# A nanobody against a Pseudanabaena nucleic acid-binding protein

The most distinctive residue of this site is a glutamine on a target helix, which sits beside a patch of leucines and valines and offers hydrogen bonds through both its side chain and its backbone. The target is a nucleic acid-binding protein from Pseudanabaena, possibly just one domain of it, and the binder is a 117-residue nanobody. All structures and outcomes here came from a structural model, so they are likely but unverified predictions.

Target sequence: MSLWILDTNHIRYLQNSHPNILKRLVVANPKDVAITDITAEEQIRGWLKFMDVKSERCVWAYKGFRDTLAYLGTINILNFDENAYQIYLDLKKQLTNRVGTKDLQIAAIALSVGGIVVTSNYKDFGQVPNLPIEDWTL

Starting nanobody: QVQLQESGGGLVQPGGSLRLSCAASGSTSSINIMGWYRQAPGKQRELVAAINSGGKIYYADSVKGRFTISRDNAKNTVYLQMNSLKPEDTAVYYCTALLHGQVGLYWGQGTQVTVSS

Modelled complex:
């Protein structure tokens, strides 16, 4: 059983109806498709920057935030836990500054659970040893 | 959160036509993409067609020119007009919805389409 972990860009491509990503969803059981805490944080941060009581879009922003919380409660979110953290520390030592912190955290989560990172960012993720990578845009 | 109800399946001769409908209910204001997948016996599910809230459409190569997807956003309903049906179109057809921001599809229970002489 494969566990596919989508990065933030693949979610954006999917939401823009990328045909190859749509086709790939047919072969994945919904429980086998996941995101990470890192990606969930990015989605939440996307709303926080608009949640300003002085903004005329404030009500829209709070609704978007609540809808995002509800959605995140319904999907498979992989935790940046102690095991992933130890893998992250090992990767950071091996790779130094060649891969950004968030990408290393995602890679560490994937390695900790034996998952496949779904990304088009081969430049960064390809530097991580033994990390299975797929690009659903191809 | 979202429930999907398909209708319009049935038995039809080769060259015939069917029109599938799928109505969404529940938390429908967040629906971005609606689509149709199909699964023939012993085969994997495959994407047939999809349409987003802005009207951007995708068709599988096997159905281009024969199938037409359309959507009524006010009714939260997606349609699949299937013309020039072939025996290889025989499958259970599933309606799907993807809500804005999500990666998981909602699925209907499916409707059987059988193309046989």
């Amino acid at each position: 059983m494969s566990l596919w972990i989508l990065d933030t860009n693949h979610i954006r491509y999917l939401q823009n109806s990328h045909p190859n990503i749509l086709k790939r969803l047919v072969v994945a059981n919904p429980k086998d498709v996941a995101i990470t805490d890192i990606t969930a944080e990015e989605q939440i941060r996307g709303w926080l920057k608009f949640m300003d009581v002085k903004s005329e879009r404030c009500v829209w922003a709070y609704k978007g935030f609540r809808d995002t919380l509800a959605y995140l409660g319904t999907i498979n979110i992989l935790n940046f836990d102690e095991n992933a953290y130890q893998i992250y520390l090992d990767l950071k030592k091996q790779l130094t500054n060649r891969v950004g912190t968030k990408d290393l955290q995602i890679a560490a989560i994937a390695l900790s659970v034996g998952g496949i990172v779904v990304t088009s960012n081969y430049k960064d993720f390809g530097q991580v040893p033994n990390l299975p990578i797929e690009d659903w845009t191809l | 959160q979202v429930q999907l109800q398909e209708s319009g399946g049935g038995l039809v001769q080769p060259g015939g036509s069917l029109r599938l409908s799928c109505a969404a209910s529940g938390s429908t204001s967040s629906i971005n993409i609606m689509g149709w997948y199909r699964q023939a016996p012993g085969k994997q599910r495959e994407l047939v067609a999809a349409i987003n809230s802005g009207g951007k459409i995708y068709y599988a190569d096997s159905v281009k020119g024969r199938f037409t997807i359309s959507r009524d956003n006010a009714k939260n309903t997606v349609y699949l007009q299937m013309n020039s049906l072939k025996p290889e179109d025989t499958a259970v057809y599933y309606c799907t919805a993807l809500l804005h921001g999500q990666v998981g599809l909602y699925w209907g229970q499916g409707t059987q389409v059988t193309v046989s002489s």

Numbering is sequential along each chain and follows no antibody scheme. The starting design reached that glutamine, target Gln15, with both CDR1 and CDR3. Each variant was made from the running best.

## Asn32 to Ala

Predicted affinity after Asn32 to Ala stood far below that of the running best. Binder Asn32, in CDR1, had hydrogen-bonded to both the side chain and the backbone of target Gln15. Alanine's methyl group can do neither, which probably explains why the variant had no reliable placement on the target.

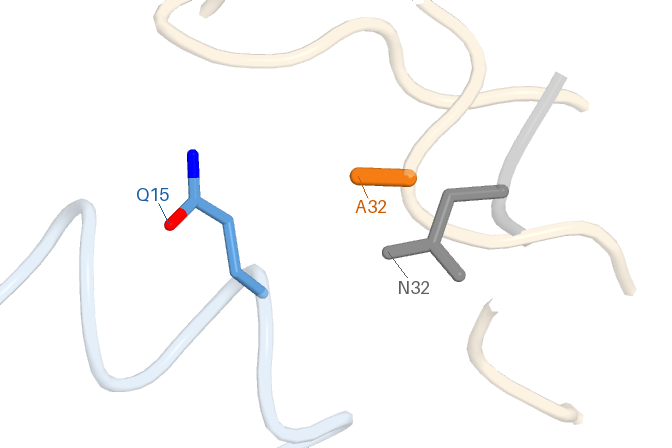
Asn32 to Ala beside target Gln15, with the old side chain in gray, the new one in orange and target residues in blue. Dashes in these pictures mark polar contacts in a single prediction; the text follows the consensus of the predictions, so the two can differ.

## Asn32 to Ser

With Asn32 to Ser, the model showed looser binding and an uncertain pose. The drop was smaller than with alanine. Serine's hydroxyl may have preserved some polar character, but it is shorter than an amide and unlikely to reproduce both bonds to target Gln15.

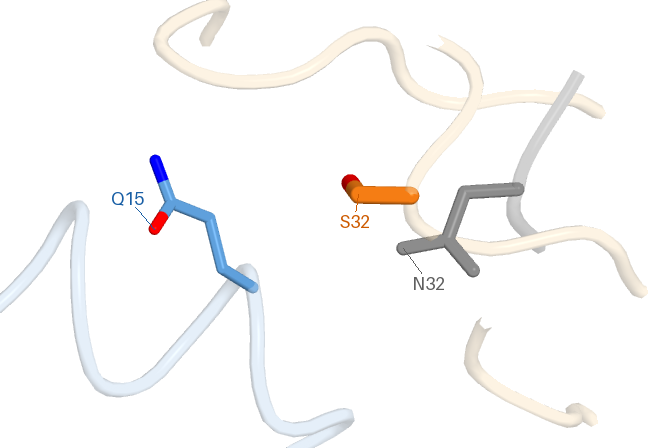
Asn32 to Ser, shown with target Gln15.

## Leu105 to His

When the binder took Leu105 to His, its complex was predicted to form far less readily. This CDR3 leucine had rested against target Leu25. No dependable pose emerged, but a polar imidazole is plausibly a poor partner for such a greasy surface.

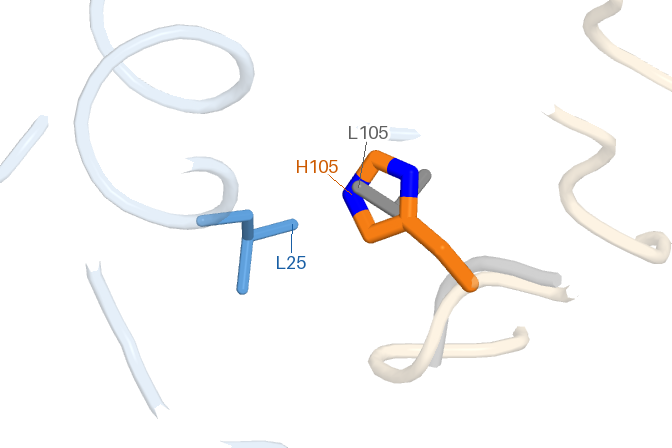
Leu105 to His next to target Leu25.

## Ile33 to Arg

Once Ile33 to Arg was in the sequence, computed affinity was much lower. Ile33, in CDR1, had lain against target Gln15 and Ser17. The model could not settle the variant on the target, perhaps because a long, charged side chain did not fit where a compact hydrophobic one had.

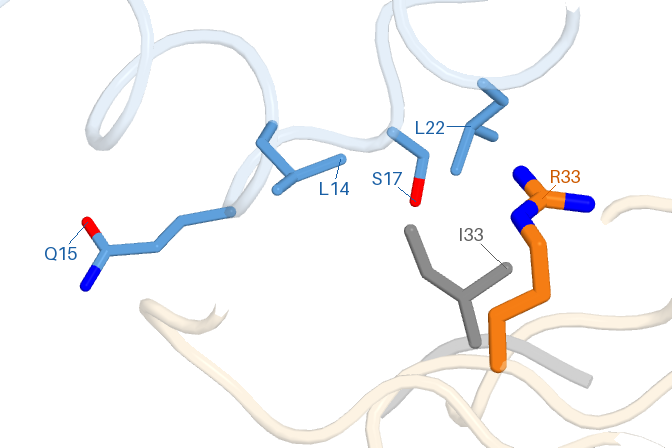
Ile33 to Arg among target Leu14, Gln15, Ser17 and Leu22.

## Asn32 to Tyr

Asn32 to Tyr against the running best gave the running best a wide advantage in predicted binding. The pose was unresolved. Tyrosine can hydrogen-bond, but its hydroxyl sits at the end of a large ring, probably too far out to replace the amide's bonds to target Gln15.

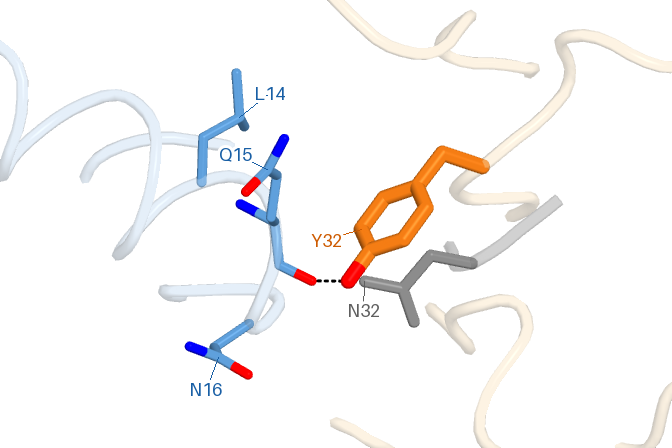
Asn32 to Tyr with target Leu14, Gln15 and Asn16.

## Leu98 to Tyr

Modelled affinity after Leu98 to Tyr fell far below that of the running best. Leu98, in CDR3, had made a hydrophobic contact with target Leu14. A bulky ring with a polar tip may have crowded that spot, though there was no trustworthy pose to check.

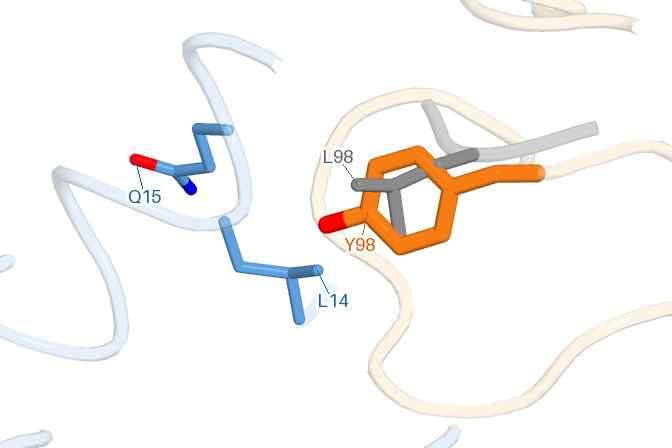
Leu98 to Tyr near target Leu14 and Gln15.

## Asn32 to Leu

Introducing Asn32 to Leu gave much looser predicted binding and no convincing pose. Leucine is close to asparagine in size and shape, but its side chain cannot hydrogen-bond. That suggested target Gln15 needed the amide chemistry, beyond simply having the space filled.

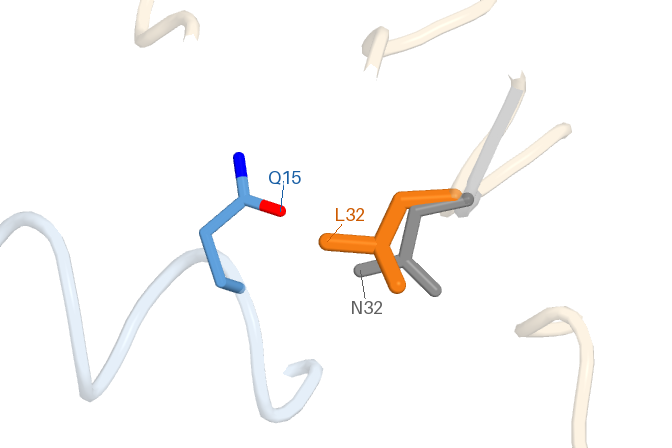
Asn32 to Leu, laid onto the earlier design's pose, beside target Gln15.

## Leu98 to Phe

With Leu98 to Phe, the complex was expected to form less readily, and its geometry was uncertain. Losing the hydroxyl softened the penalty seen with tyrosine. Even so, a flat ring apparently matched target Leu14 less well than a branched aliphatic side chain did.

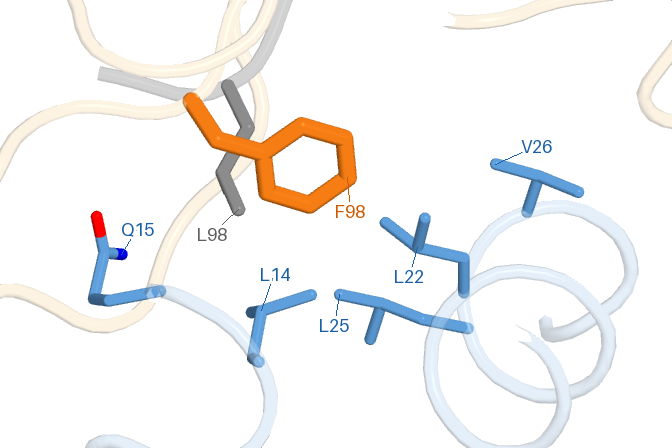
Leu98 to Phe with target Leu14, Gln15, Leu22, Leu25 and Val26.

## Leu98 to Gly

Once Leu98 to Gly was in place, predicted affinity was far lower, with no clear binding mode. Glycine left no side chain to meet target Leu14, and it may also have made CDR3 more flexible.

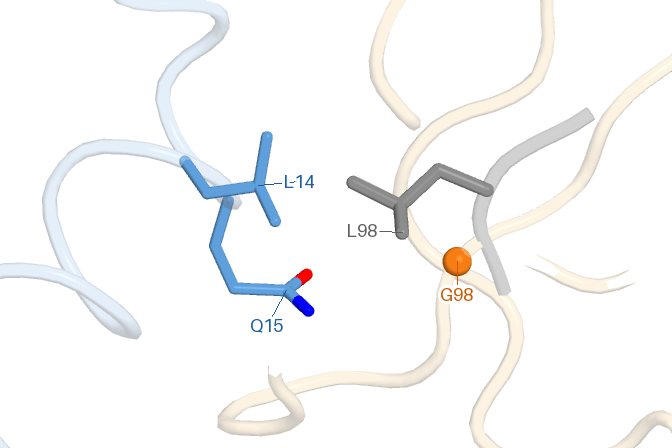
Leu98 to Gly beside target Leu14 and Gln15.

## Tyr58 to Lys

Comparing Tyr58 to Lys with the running best, the edge in predicted binding went to the running best. This CDR2 tyrosine had leaned on target Pro19 and Lys23. The variant could not be placed reliably, but swapping a broad ring for a positive charge near target Lys23 is a plausible cause.

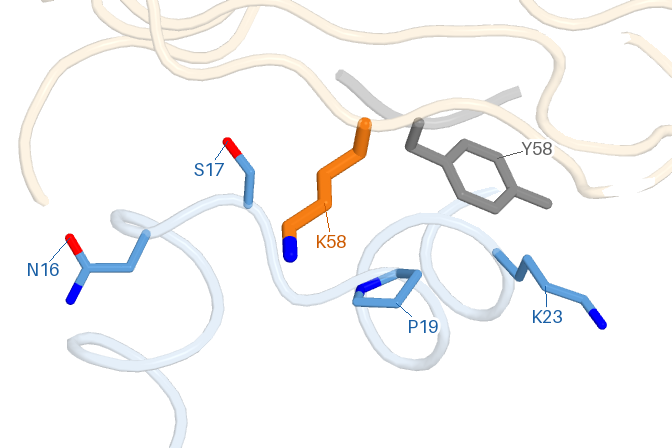
Tyr58 to Lys with target Asn16, Ser17, Pro19 and Lys23.

## Asn52 to Phe

Computed affinity after Asn52 to Phe stood far below that of the running best. Asn52, in CDR2, had only grazed target Ser17, so lost contacts did not explain the drop. The model found no firm pose, and the ring may simply have lacked room.

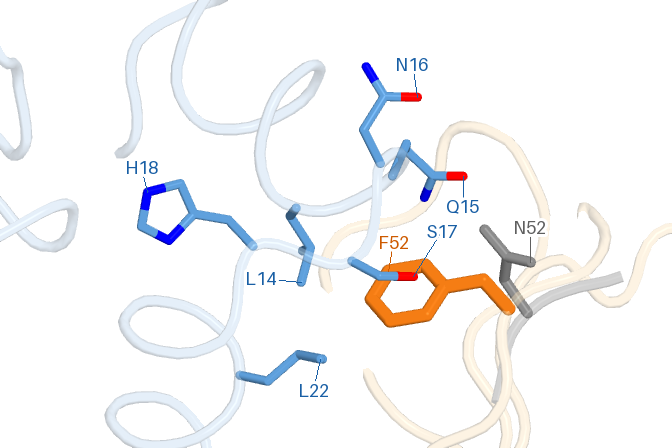
Asn52 to Phe, laid onto the earlier design's pose, near target Asn16, Ser17 and His18.

## Leu98 to Thr

Introducing Leu98 to Thr loosened predicted binding and left the pose in doubt. Threonine is shorter and more polar, so it probably covered target Leu14 less well. With larger and smaller replacements all trailing, leucine looked like the closest fit.

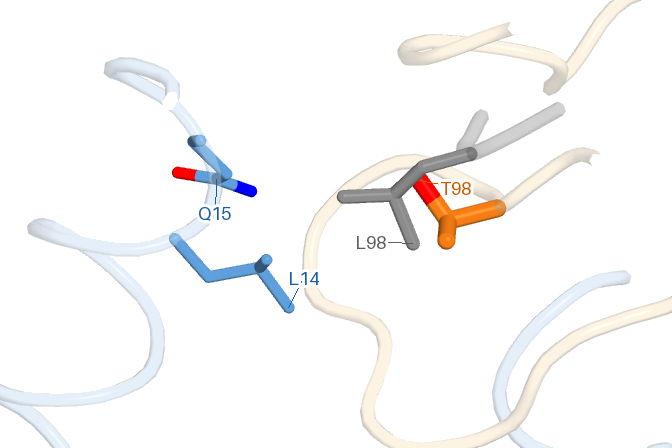
Leu98 to Thr near target Leu14 and Gln15.

## Leu105 to Phe

When the binder took Leu105 to Phe, its complex was predicted to form more readily. Leucine had reached only target Leu25, whereas phenylalanine also met Leu14, Leu22 and Val26. Given the histidine result, the gain probably required a nonpolar ring.

The surrounding contacts shifted too. Binder Ser30 gained a hydrogen bond to target Asp67, and binder Ile33 moved from target Ser17 to Leu22. In the framework, Arg45 traded its contact with target Val26 for a bond to the backbone of target Val27, while Tyr37 lost its bond to the backbone of target Leu22. Phe105 was carried forward.

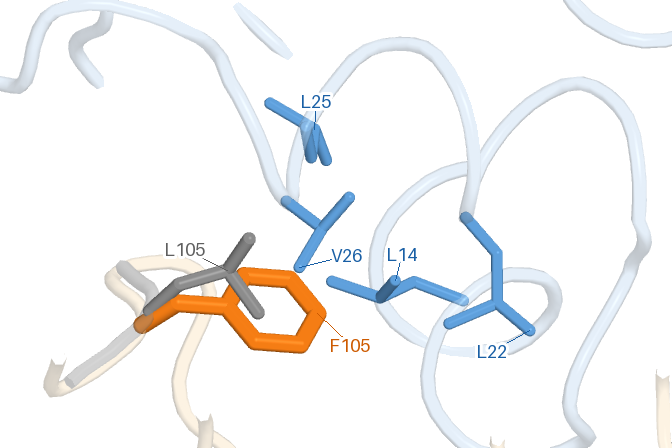
Leu105 to Phe with target Leu14, Leu22, Leu25 and Val26.

## Leu99 to Pro

Once Leu99 to Pro was added, predicted affinity was higher. This CDR3 position hydrogen-bonded to target Gln15 through its backbone both before and after, and binder Ser30 lost its bond to target Asp67, so the contacts did not explain the gain. Proline restricts backbone rotation and may have held the loop in its bound shape. Pro99 joined Phe105 in the running best.

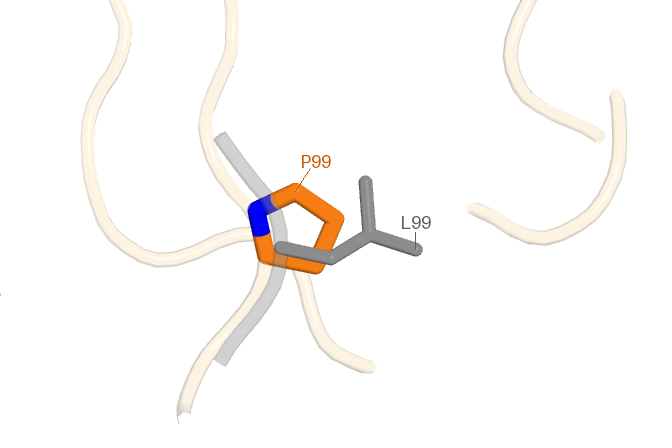
Leu99 to Pro, with no target residue close enough to be drawn.

## Gln102 to Ser

Between Gln102 to Ser and the running best, the advantage in predicted binding went to the variant. Serine kept this CDR3 position's backbone bond to target Gln15 and its contact with target Tyr71.

Nearby, a backbone bond to target Tyr71 passed from binder Val103 to Gly101, and Val103 left target Leu6 for Val33. Binder Ser30 also came to rest against target Asp67. The smaller side chain may have let the loop seat more comfortably, and Ser102 was kept.

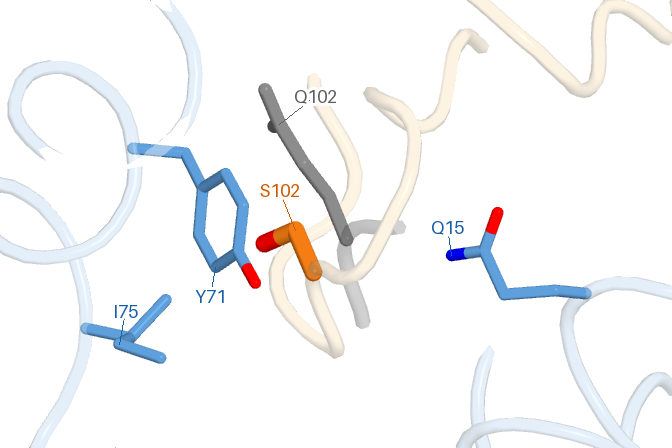
Gln102 to Ser with target Gln15, Tyr71 and Ile75.

## Ile33 to Asn

Predicted affinity after Ile33 to Asn stood far below that of the running best. Asparagine gained a hydrogen bond to target Ser17 but gave up isoleucine's packing against target Gln15 and Leu22. Binder Asn32 also lost its bond to the side chain of target Gln15, while binder Arg45 and Leu47 lost contact with target Val27 and Val26, respectively. Together with the arginine result, this suggested that the position needed hydrophobic packing.

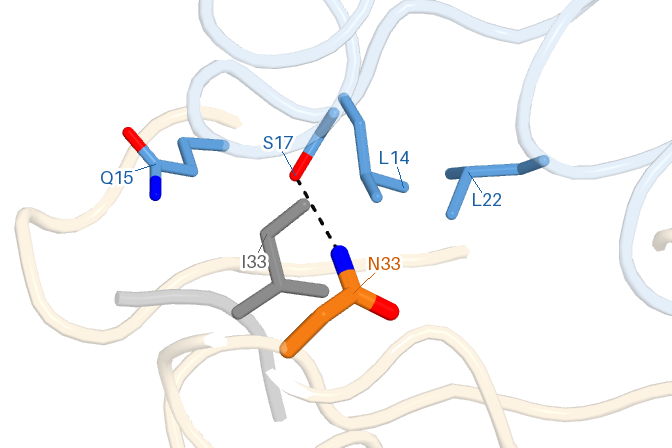
Ile33 to Asn among target Leu14, Gln15, Ser17 and Leu22.

## The final design

The best design overall combined Leu105 to Phe, Leu99 to Pro and Gln102 to Ser. Its predicted binding was far better than that of the starting nanobody, and its interface was modelled with confidence.

Final nanobody: QVQLQESGGGLVQPGGSLRLSCAASGSTSSINIMGWYRQAPGKQRELVAAINSGGKIYYADSVKGRFTISRDNAKNTVYLQMNSLKPEDTAVYYCTALPHGSVGFYWGQGTQVTVSS

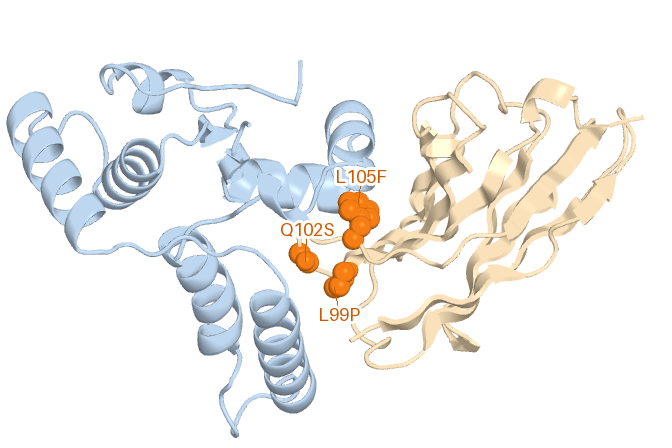
The whole final complex, with the target in pale blue, the binder in pale orange and the side chains that differ from the start as orange spheres.

## What this target wants from a binder

The predictions favored surrounding target Gln15 with hydrogen bonds, from the amide of binder Asn32 and the backbones of Pro99, Gly101 and Ser102. Within that loop, a rigid residue at 99 and a small one at 102 were preferred.

For the hydrophobic patch of target Leu14, Leu22, Leu25 and Val26, they favored a nonpolar ring at binder position 105, flanked by leucine at 98 and isoleucine at 33. Binder Tyr58 was preferred over lysine against target Pro19 and Lys23. Binder Val103 packed against target Ile11, Leu14, Val33, Ile35 and Ile75, and framework Leu47 and Trp107 widened the interface, though none of these three was varied.

The predictions argued against losing the amide at binder position 32, putting polar or charged side chains at 33 or 105, resizing 98, or adding a bulky ring at 52.